# Shaping a nanobody against an archaeal Toprim domain

How does a small binder hold on to a surface covered in charges and amides? The site on this target, a Toprim domain-containing protein from a Thermoproteota archaeon, mixes glutamates, arginines and glutamines with a few hydrophobic side chains. Its polar groups are already well served by water, so a binder has to offer something worth the exchange.

The target's sequence is MTQIKDHPRHRNRISFLTKEKLEEIMDWAKALSELAAEESCTIIVEGQRDMSSLRSLGVKGNYEFVREIIQSLKEGLQDEFNGHTYVILTDFDREGKLLHLNLKTMLSSLGAKIIEWPRTRYLKLGLPPKIEEAYNFVSKRRNK

The starting nanobody's sequence is EVQLVESGGGLVQAGGSLRLSCVASGITIGRNKMAWYRQPPGNERDWVATIKGERTFYADSVKGRFTVSRDNAKNTLYLQMNSLEPEDTATYYCWDNDNDIWGQGTLVTVSS

Predicted starting complex, target first:
Amino acid sequence: MTQIKDHPRHRNRISFLTKEKLEEIMDWAKALSELAAEESCTIIVEGQRDMSSLRSLGVKGNYEFVREIIQSLKEGLQDEFNGHTYVILTDFDREGKLLHLNLKTMLSSLGAKIIEWPRTRYLKLGLPPKIEEAYNFVSKRRNK
Amino acid sequence: EVQLVESGGGLVQAGGSLRLSCVASGITIGRNKMAWYRQPPGNERDWVATIKGERTFYADSVKGRFTVSRDNAKNTLYLQMNSLEPEDTATYYCWDNDNDIWGQGTLVTVSS
């Protein structure tokens, strides 16, 4: 006879982040902010919600949205990308990974520098694959 | 206190025109990146138009019909909406990138 668990309280429990993990996330946000301040660096995200989440997490810097980059390319403004530095923080689902690959390829071909460590470290920190959820994820799991 | 206050919404027949205003207080809008978004009934908030410095950007669905502009003397962002269609029915929001703040919205209803 299969036992059925019927105490739903466990569905709503959230494990808190360890102090060490929280420090790793905050250090990542600080390091990215320092990169953006010391380099002419633009952080590319998919939209306003992603930017708001990262800003709330402490990621300061200049943000541009994927649609703005693509529209500039369609309007023939490719010269503005040459010599500029980008960090690409699109989502980590299938579509966001394709956006990252396409933007990286296209911008690099136009003379832009792509710095990858912010993206490659993001998932290793245990943050959610959707960038817009990052702040909410951390704030719900912060131990006092 | 930083605020954005939209106005100019209302009921208009298809093919008509409206001009929306977004008056900023507590900040000087200057050359800031600012945008219009809209939320159709029962749907997510969609991007409409952006102004950054002297450059303007438009969603494909409004390009050629809508014009974003600003008047720094009045600290006001505008959206001129021409050739309105029923699909343009939404609450329109002004957004300021630098402060990440929104207005309360103004409702536009386009009747057929």

All structures and binding outcomes here come from computation, and none has been measured. Residues are numbered sequentially along each chain, without an antibody numbering scheme. Each round changes the incumbent, the best design so far, and is compared with it.

## CDR2 and the target helix

What would you expect if F57L were applied to the binder? Expect stronger binding, probably. In CDR2, F57 rests against the target's Q71 alone, whereas leucine fits against E68, Q71 and S72. A smaller, nonaromatic side chain may settle more easily along this helix. Elsewhere, binder D46 gains a salt bridge to target R67 and binder D60 a hydrogen bond to Q71, though the binder's E44 and R55 lose some polar contacts. L57 is carried forward.

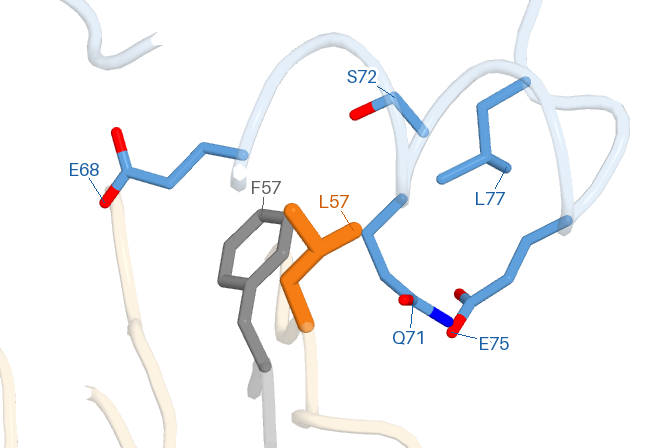
F57L beside target E68, Q71, S72, E75 and L77, with the old side chain gray, the new one orange and target residues blue. Here and below, any dashes link polar atoms that lie close in one sampled model; the discussion ignores those that don't recur across predictions.

Is T50F a gain-of-affinity replacement? No, it is predicted to reduce affinity. The binder's T50, also in CDR2, hydrogen bonds to target E68. Phenylalanine can only lean on that glutamate, and binder W47 loses its own contact with it. The likely cost is crowding a carboxylate while taking away a polar partner. T50 stays.

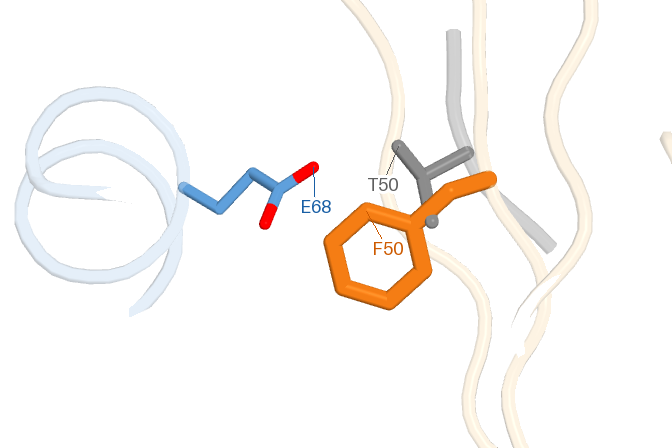
T50F with target E68.

Is binding better after L57I, or not? Not better; it is predicted to be about the same. Leucine's close fit against target E68, Q71 and S72 gives way to glancing contact with E68, S72 and E75. The looser packing costs little, which suggests that aliphatic character matters more here than exact shape. The incumbent keeps leucine.

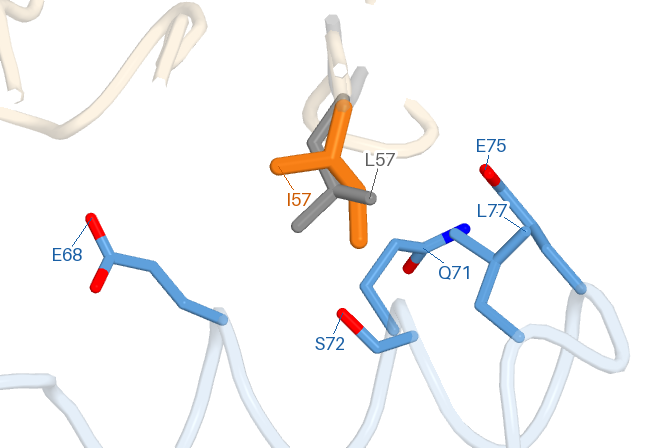
L57I among target E68, Q71, S72, E75 and L77.

Might the Y58R variant be expected to bind more poorly? No; modelled binding is similar. This CDR2 residue hydrogen bonds to target Q71 through its backbone, which arginine does just as tyrosine did. Binder K63 loses contact with target E75, at little apparent cost. The replacement is not adopted.

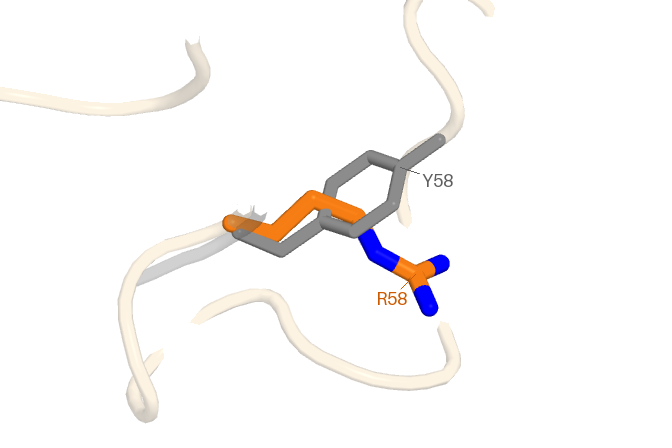
Y58R, with no target residue near enough to be drawn.

## CDR1, CDR2 and the acidic side chains

Quick question: do K33Y and Y58L together make the binder bind better? No, it is predicted to bind worse. In CDR1, K33 forms a salt bridge with target E68 and a hydrogen bond to the backbone of target Y63. Tyrosine lies against E64 and E68 and hydrogen bonds to E68, but brings no charge. Binder L58 only grazes Q71, without the backbone bond, and binder D100 loses its bonds to target Q48 and S52. The missing charge is a plausible cause, though the two replacements cannot be separated. Neither is kept.

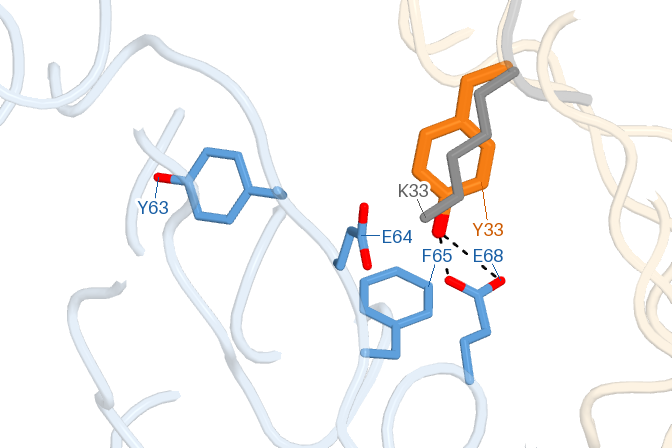
K33Y near target Y63, E64, F65 and E68.

What would you expect from K33T combined with Y58Q? Expect weaker binding, likely. Threonine is short and neutral, and makes no lasting contact where lysine reached the target's E68 and Y63. Binder Q58 merely brushes Q71 and E75, again without the backbone bond. A new hydrogen bond from binder W47 to E68 evidently does not make up the difference. Either replacement could contribute, and the incumbent stands.

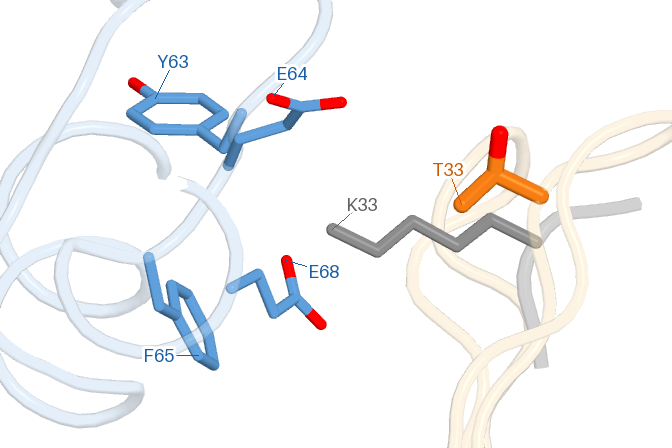
K33T near target Y63, E64, F65 and E68.

Are T50S and R55Y a gain-of-affinity pair? No, they lower the predicted affinity. Serine preserves the hydrogen bond from binder position 50 to target E68. The binder's R55, in CDR2, has a salt bridge to target E80, while tyrosine finds no stable partner. That points toward the lost arginine, although this pair does not isolate it. Both are set aside.

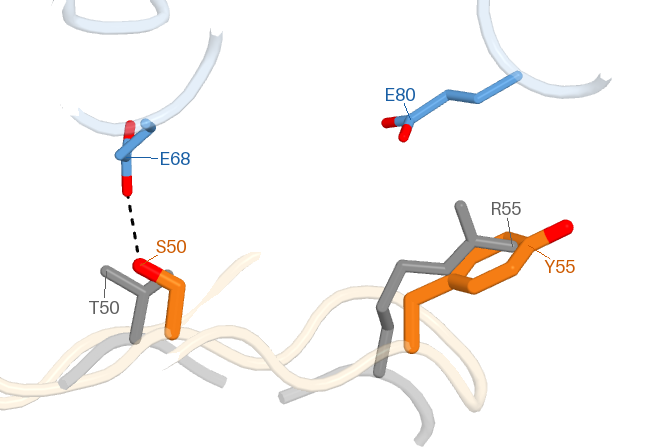
R55Y and T50S with target E68 and E80.

Is binding better after K33D, or not? It is not; the prediction is worse. Aspartate gives up lysine's links to target E68 and the Y63 backbone, and puts a negative charge near the target's E64 and E68. Binder D100 also loses its hydrogen bonds to Q48 and S52. This single replacement agrees with the tyrosine and threonine variants in suggesting that position 33 needs a long, positive side chain. K33 remains.

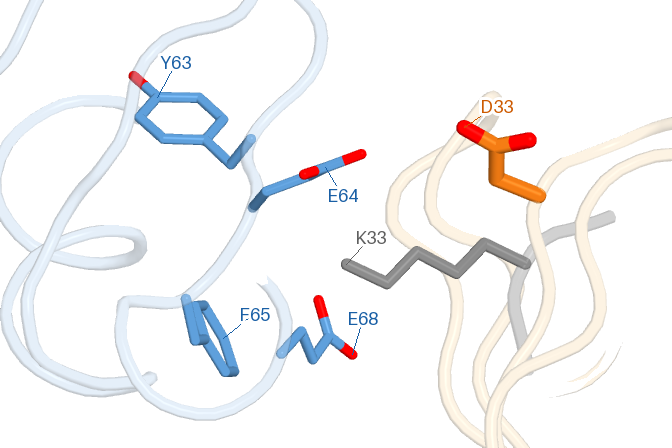
K33D near target Y63, E64, F65 and E68.

## The hydrophobic patch and the CDR2 contacts

Might a variant with T50Q and W95L be expected to bind more poorly? Yes, much poorer binding is expected. In the incumbent, W95 of CDR3 covers target Q48, M51 and F65, and T50 hydrogen bonds to E68. The variant has no reliable modelled position on the target, so its contacts are unknown. Leucine may be too small for the hydrophobic patch, or glutamine too long beside E68. Neither goes forward.

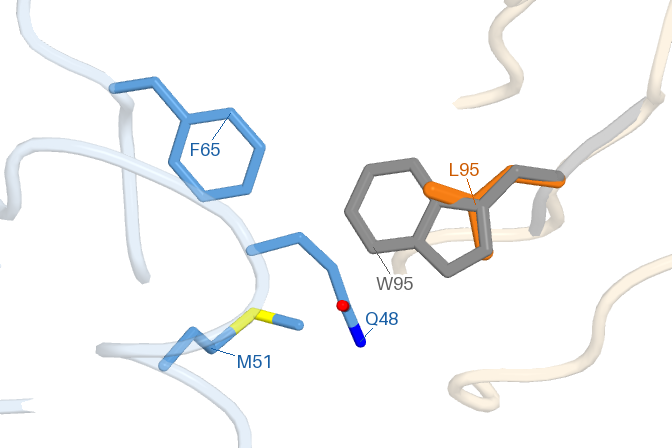
W95L laid onto the earlier design's pose, with target Q48, M51 and F65.

Does L57N make the binder bind better? No, it is predicted to bind far worse. Leucine lies along target E68, Q71 and S72, but with asparagine no convincing arrangement of the complex emerges. The two side chains are similar in size, and isoleucine is tolerated, so polarity is the likely problem. Even polar target residues have carbon stretches that a hydrophobic side chain can cover. L57 stays.

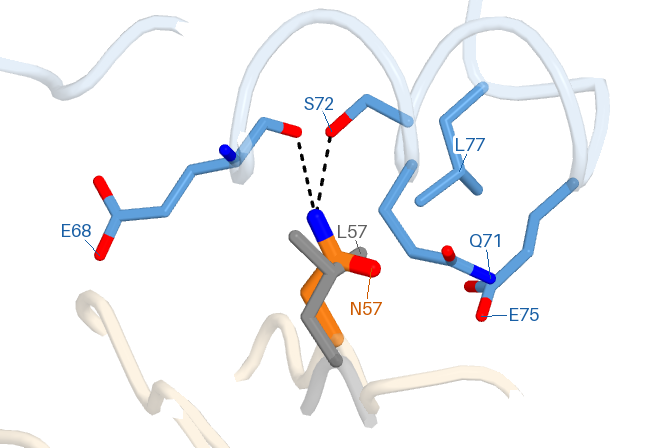
L57N among target E68, Q71, S72, E75 and L77.

What would you expect if the binder received R55N? Expect weaker binding, in all likelihood. Asparagine has neither the reach nor the charge to keep arginine's salt bridge with target E80, and it holds no steady contact. Binder W95 and D100 also let go of target Q48. As with tyrosine, a neutral side chain seems a poor match for this acidic spot. The arginine is retained.

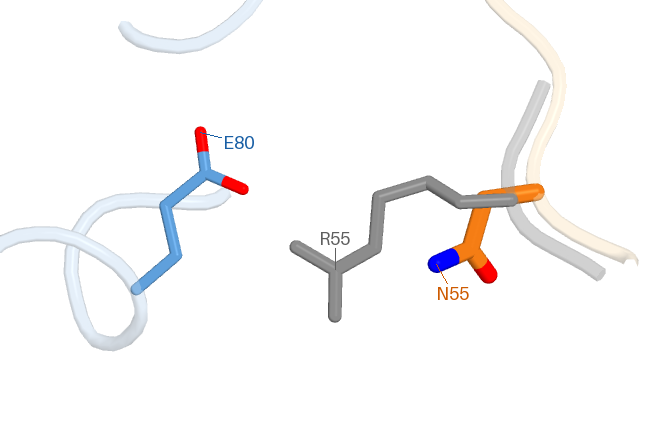
R55N with target E80.

## CDR3 at the target strand, and CDR2 alongside

Is D100Q a gain-of-affinity replacement? Yes, predicted affinity improves greatly. In CDR3, D100 hydrogen bonds to target Q48 and S52. With glutamine the binder shifts its position, and Q100 bonds to the target's R55 through both backbone and side chain. It also nestles against target N62 and Y63 and hydrogen bonds to the Y63 backbone. Glutamine is longer than aspartate and can donate as well as accept hydrogen bonds, which probably lets it link the target's helix and strand.

The shift brings binder Y37 onto target F65 and binder R45 onto Q48. It also has costs: binder K33 loses its bond to Y63, binder R55 its bridge to E80 and L57 its contact with E68, while binder E44 moves near the like-charged target E132. The gain may therefore belong to the whole new arrangement. This variant becomes the incumbent.

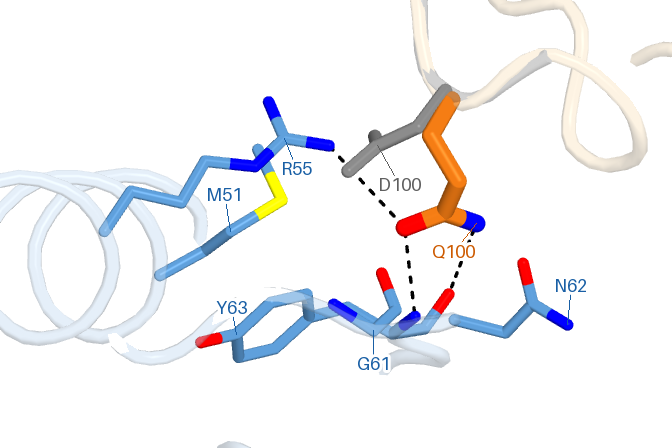
D100Q, with the old binder laid onto the new pose, beside target M51, R55, G61, N62 and Y63.

Is binding better after Y58S and N97T, or not? Better, yes, by prediction. Binder position 58 only skims target Q71 and E75, whether it holds tyrosine or serine. In CDR3, N97 makes faint contact with target Y63 and E64, whereas threonine sits firmly against E64. That closer fit is the visible change, but neither replacement is tried alone, so the credit stays with the pair. Both are carried forward.

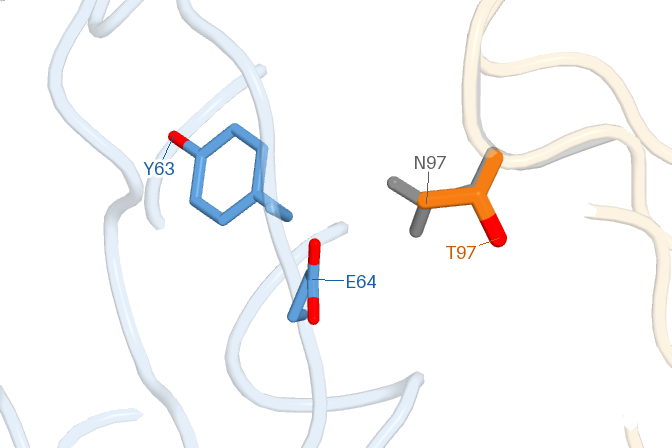
N97T beside target Y63 and E64.

Might the variant with T50L and T97R be expected to bind more poorly? Yes, poorer binding is expected. Binder R97 keeps the packing against target E64 and adds a salt bridge to it, plus a hydrogen bond to target T42. Binder L50 still touches E68 but cannot hydrogen bond to it. Although binder Y37 picks up a bond to E68, K33 loses its salt bridge there. As with T50F, disturbing the partners of E68 may be the cost, though arginine's own effect is unresolved. Both threonines stay.

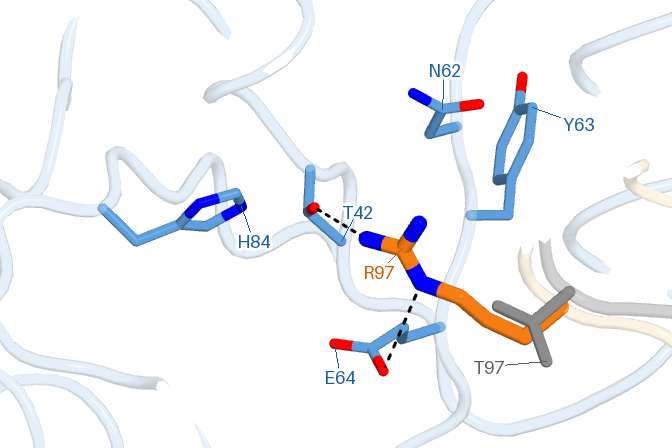
T97R near target T42, N62, Y63, E64 and H84.

Do K52G and R55L make the binder bind better? No, it is predicted to bind far worse. In the incumbent's CDR2, K52 is only just in touch with target E80, while R55 lies against L77 and forms salt bridges with D79 and E80. The variant cannot be placed on the target with confidence. Removing both positive charges from this acidic corner is a plausible cause, and glycine may also loosen the loop. The pair is dropped.

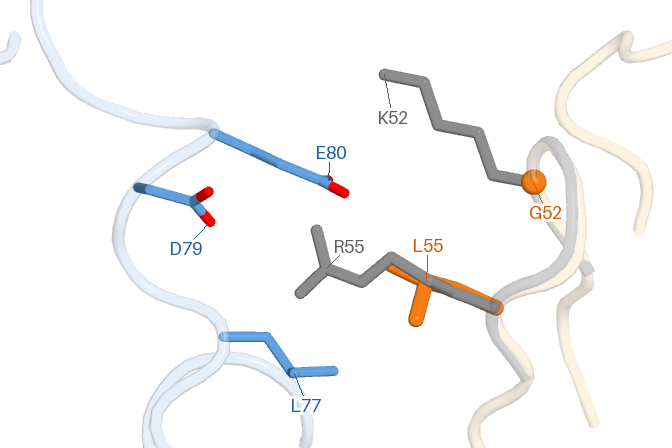
R55L and K52G laid onto the earlier design's pose, with target L77, D79 and E80.

What would you expect if L57Y and Q100V were applied together? Expect much weaker binding, probably. Binder L57 now fits against target Q71, S72, E75 and L77, and Q100 links target R55 with the Y63 backbone. The variant yields no trustworthy complex. Tyrosine restores aromatic bulk where leucine outdid phenylalanine, and valine's side chain cannot hydrogen bond, so either could be responsible. The incumbent is unchanged.

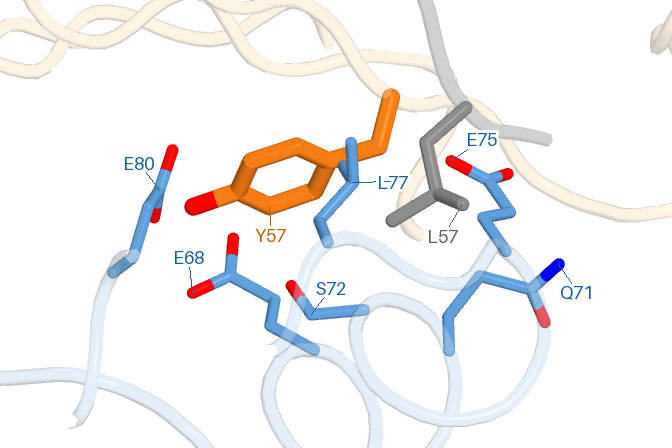
L57Y among target E68, Q71, S72, E75, L77 and E80.

## The whole interface

Which design comes out best? The one carrying F57L, Y58S, N97T and D100Q. It is predicted to bind far better than the starting nanobody, and its interface is modelled with confidence.

Its sequence is EVQLVESGGGLVQAGGSLRLSCVASGITIGRNKMAWYRQPPGNERDWVATIKGERTLSADSVKGRFTVSRDNAKNTLYLQMNSLEPEDTATYYCWDTDNQIWGQGTLVTVSS

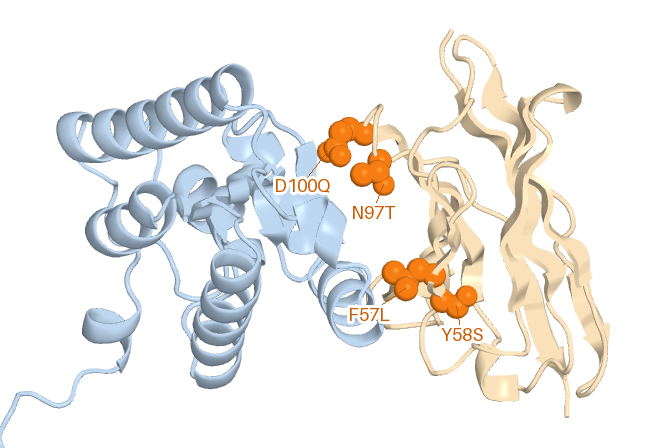
The final complex, with the target pale blue, the binder pale orange and side chains that differ from the start as orange spheres.

What does this target want from a binder? The predictions favor long, positive side chains facing its acidic residues: binder K33 against E64 and E68, and binder R55 against D79 and E80. They favor a small hydroxyl side chain at binder position 50 to hydrogen bond with E68, and a medium aliphatic one at 57 to lie along the helix. Glutamine at 100, linking target R55 and Y63, gives the largest predicted gain. Threonine at 97 and serine at 58 are favored as a pair, although the side chain at 58 contributes little contact.

The binder's aromatic Y37, W95 and W102 cover the target's patch around M51 and F65. Its framework also supplies W47 against the helix, and salt bridges from E44, D46 and K63 to target R49, R67 and E75 respectively. Of these binder residues only W95 is ever replaced, and not alone, so their importance is inferred mainly from contacts.

The predictions argue against removing the positive charge at binder positions 33 or 55, putting a bulky hydrophobe at 50, or placing a small polar residue or an aromatic ring at 57. They also caution against accepting a new salt bridge without checking what the rest of the interface loses.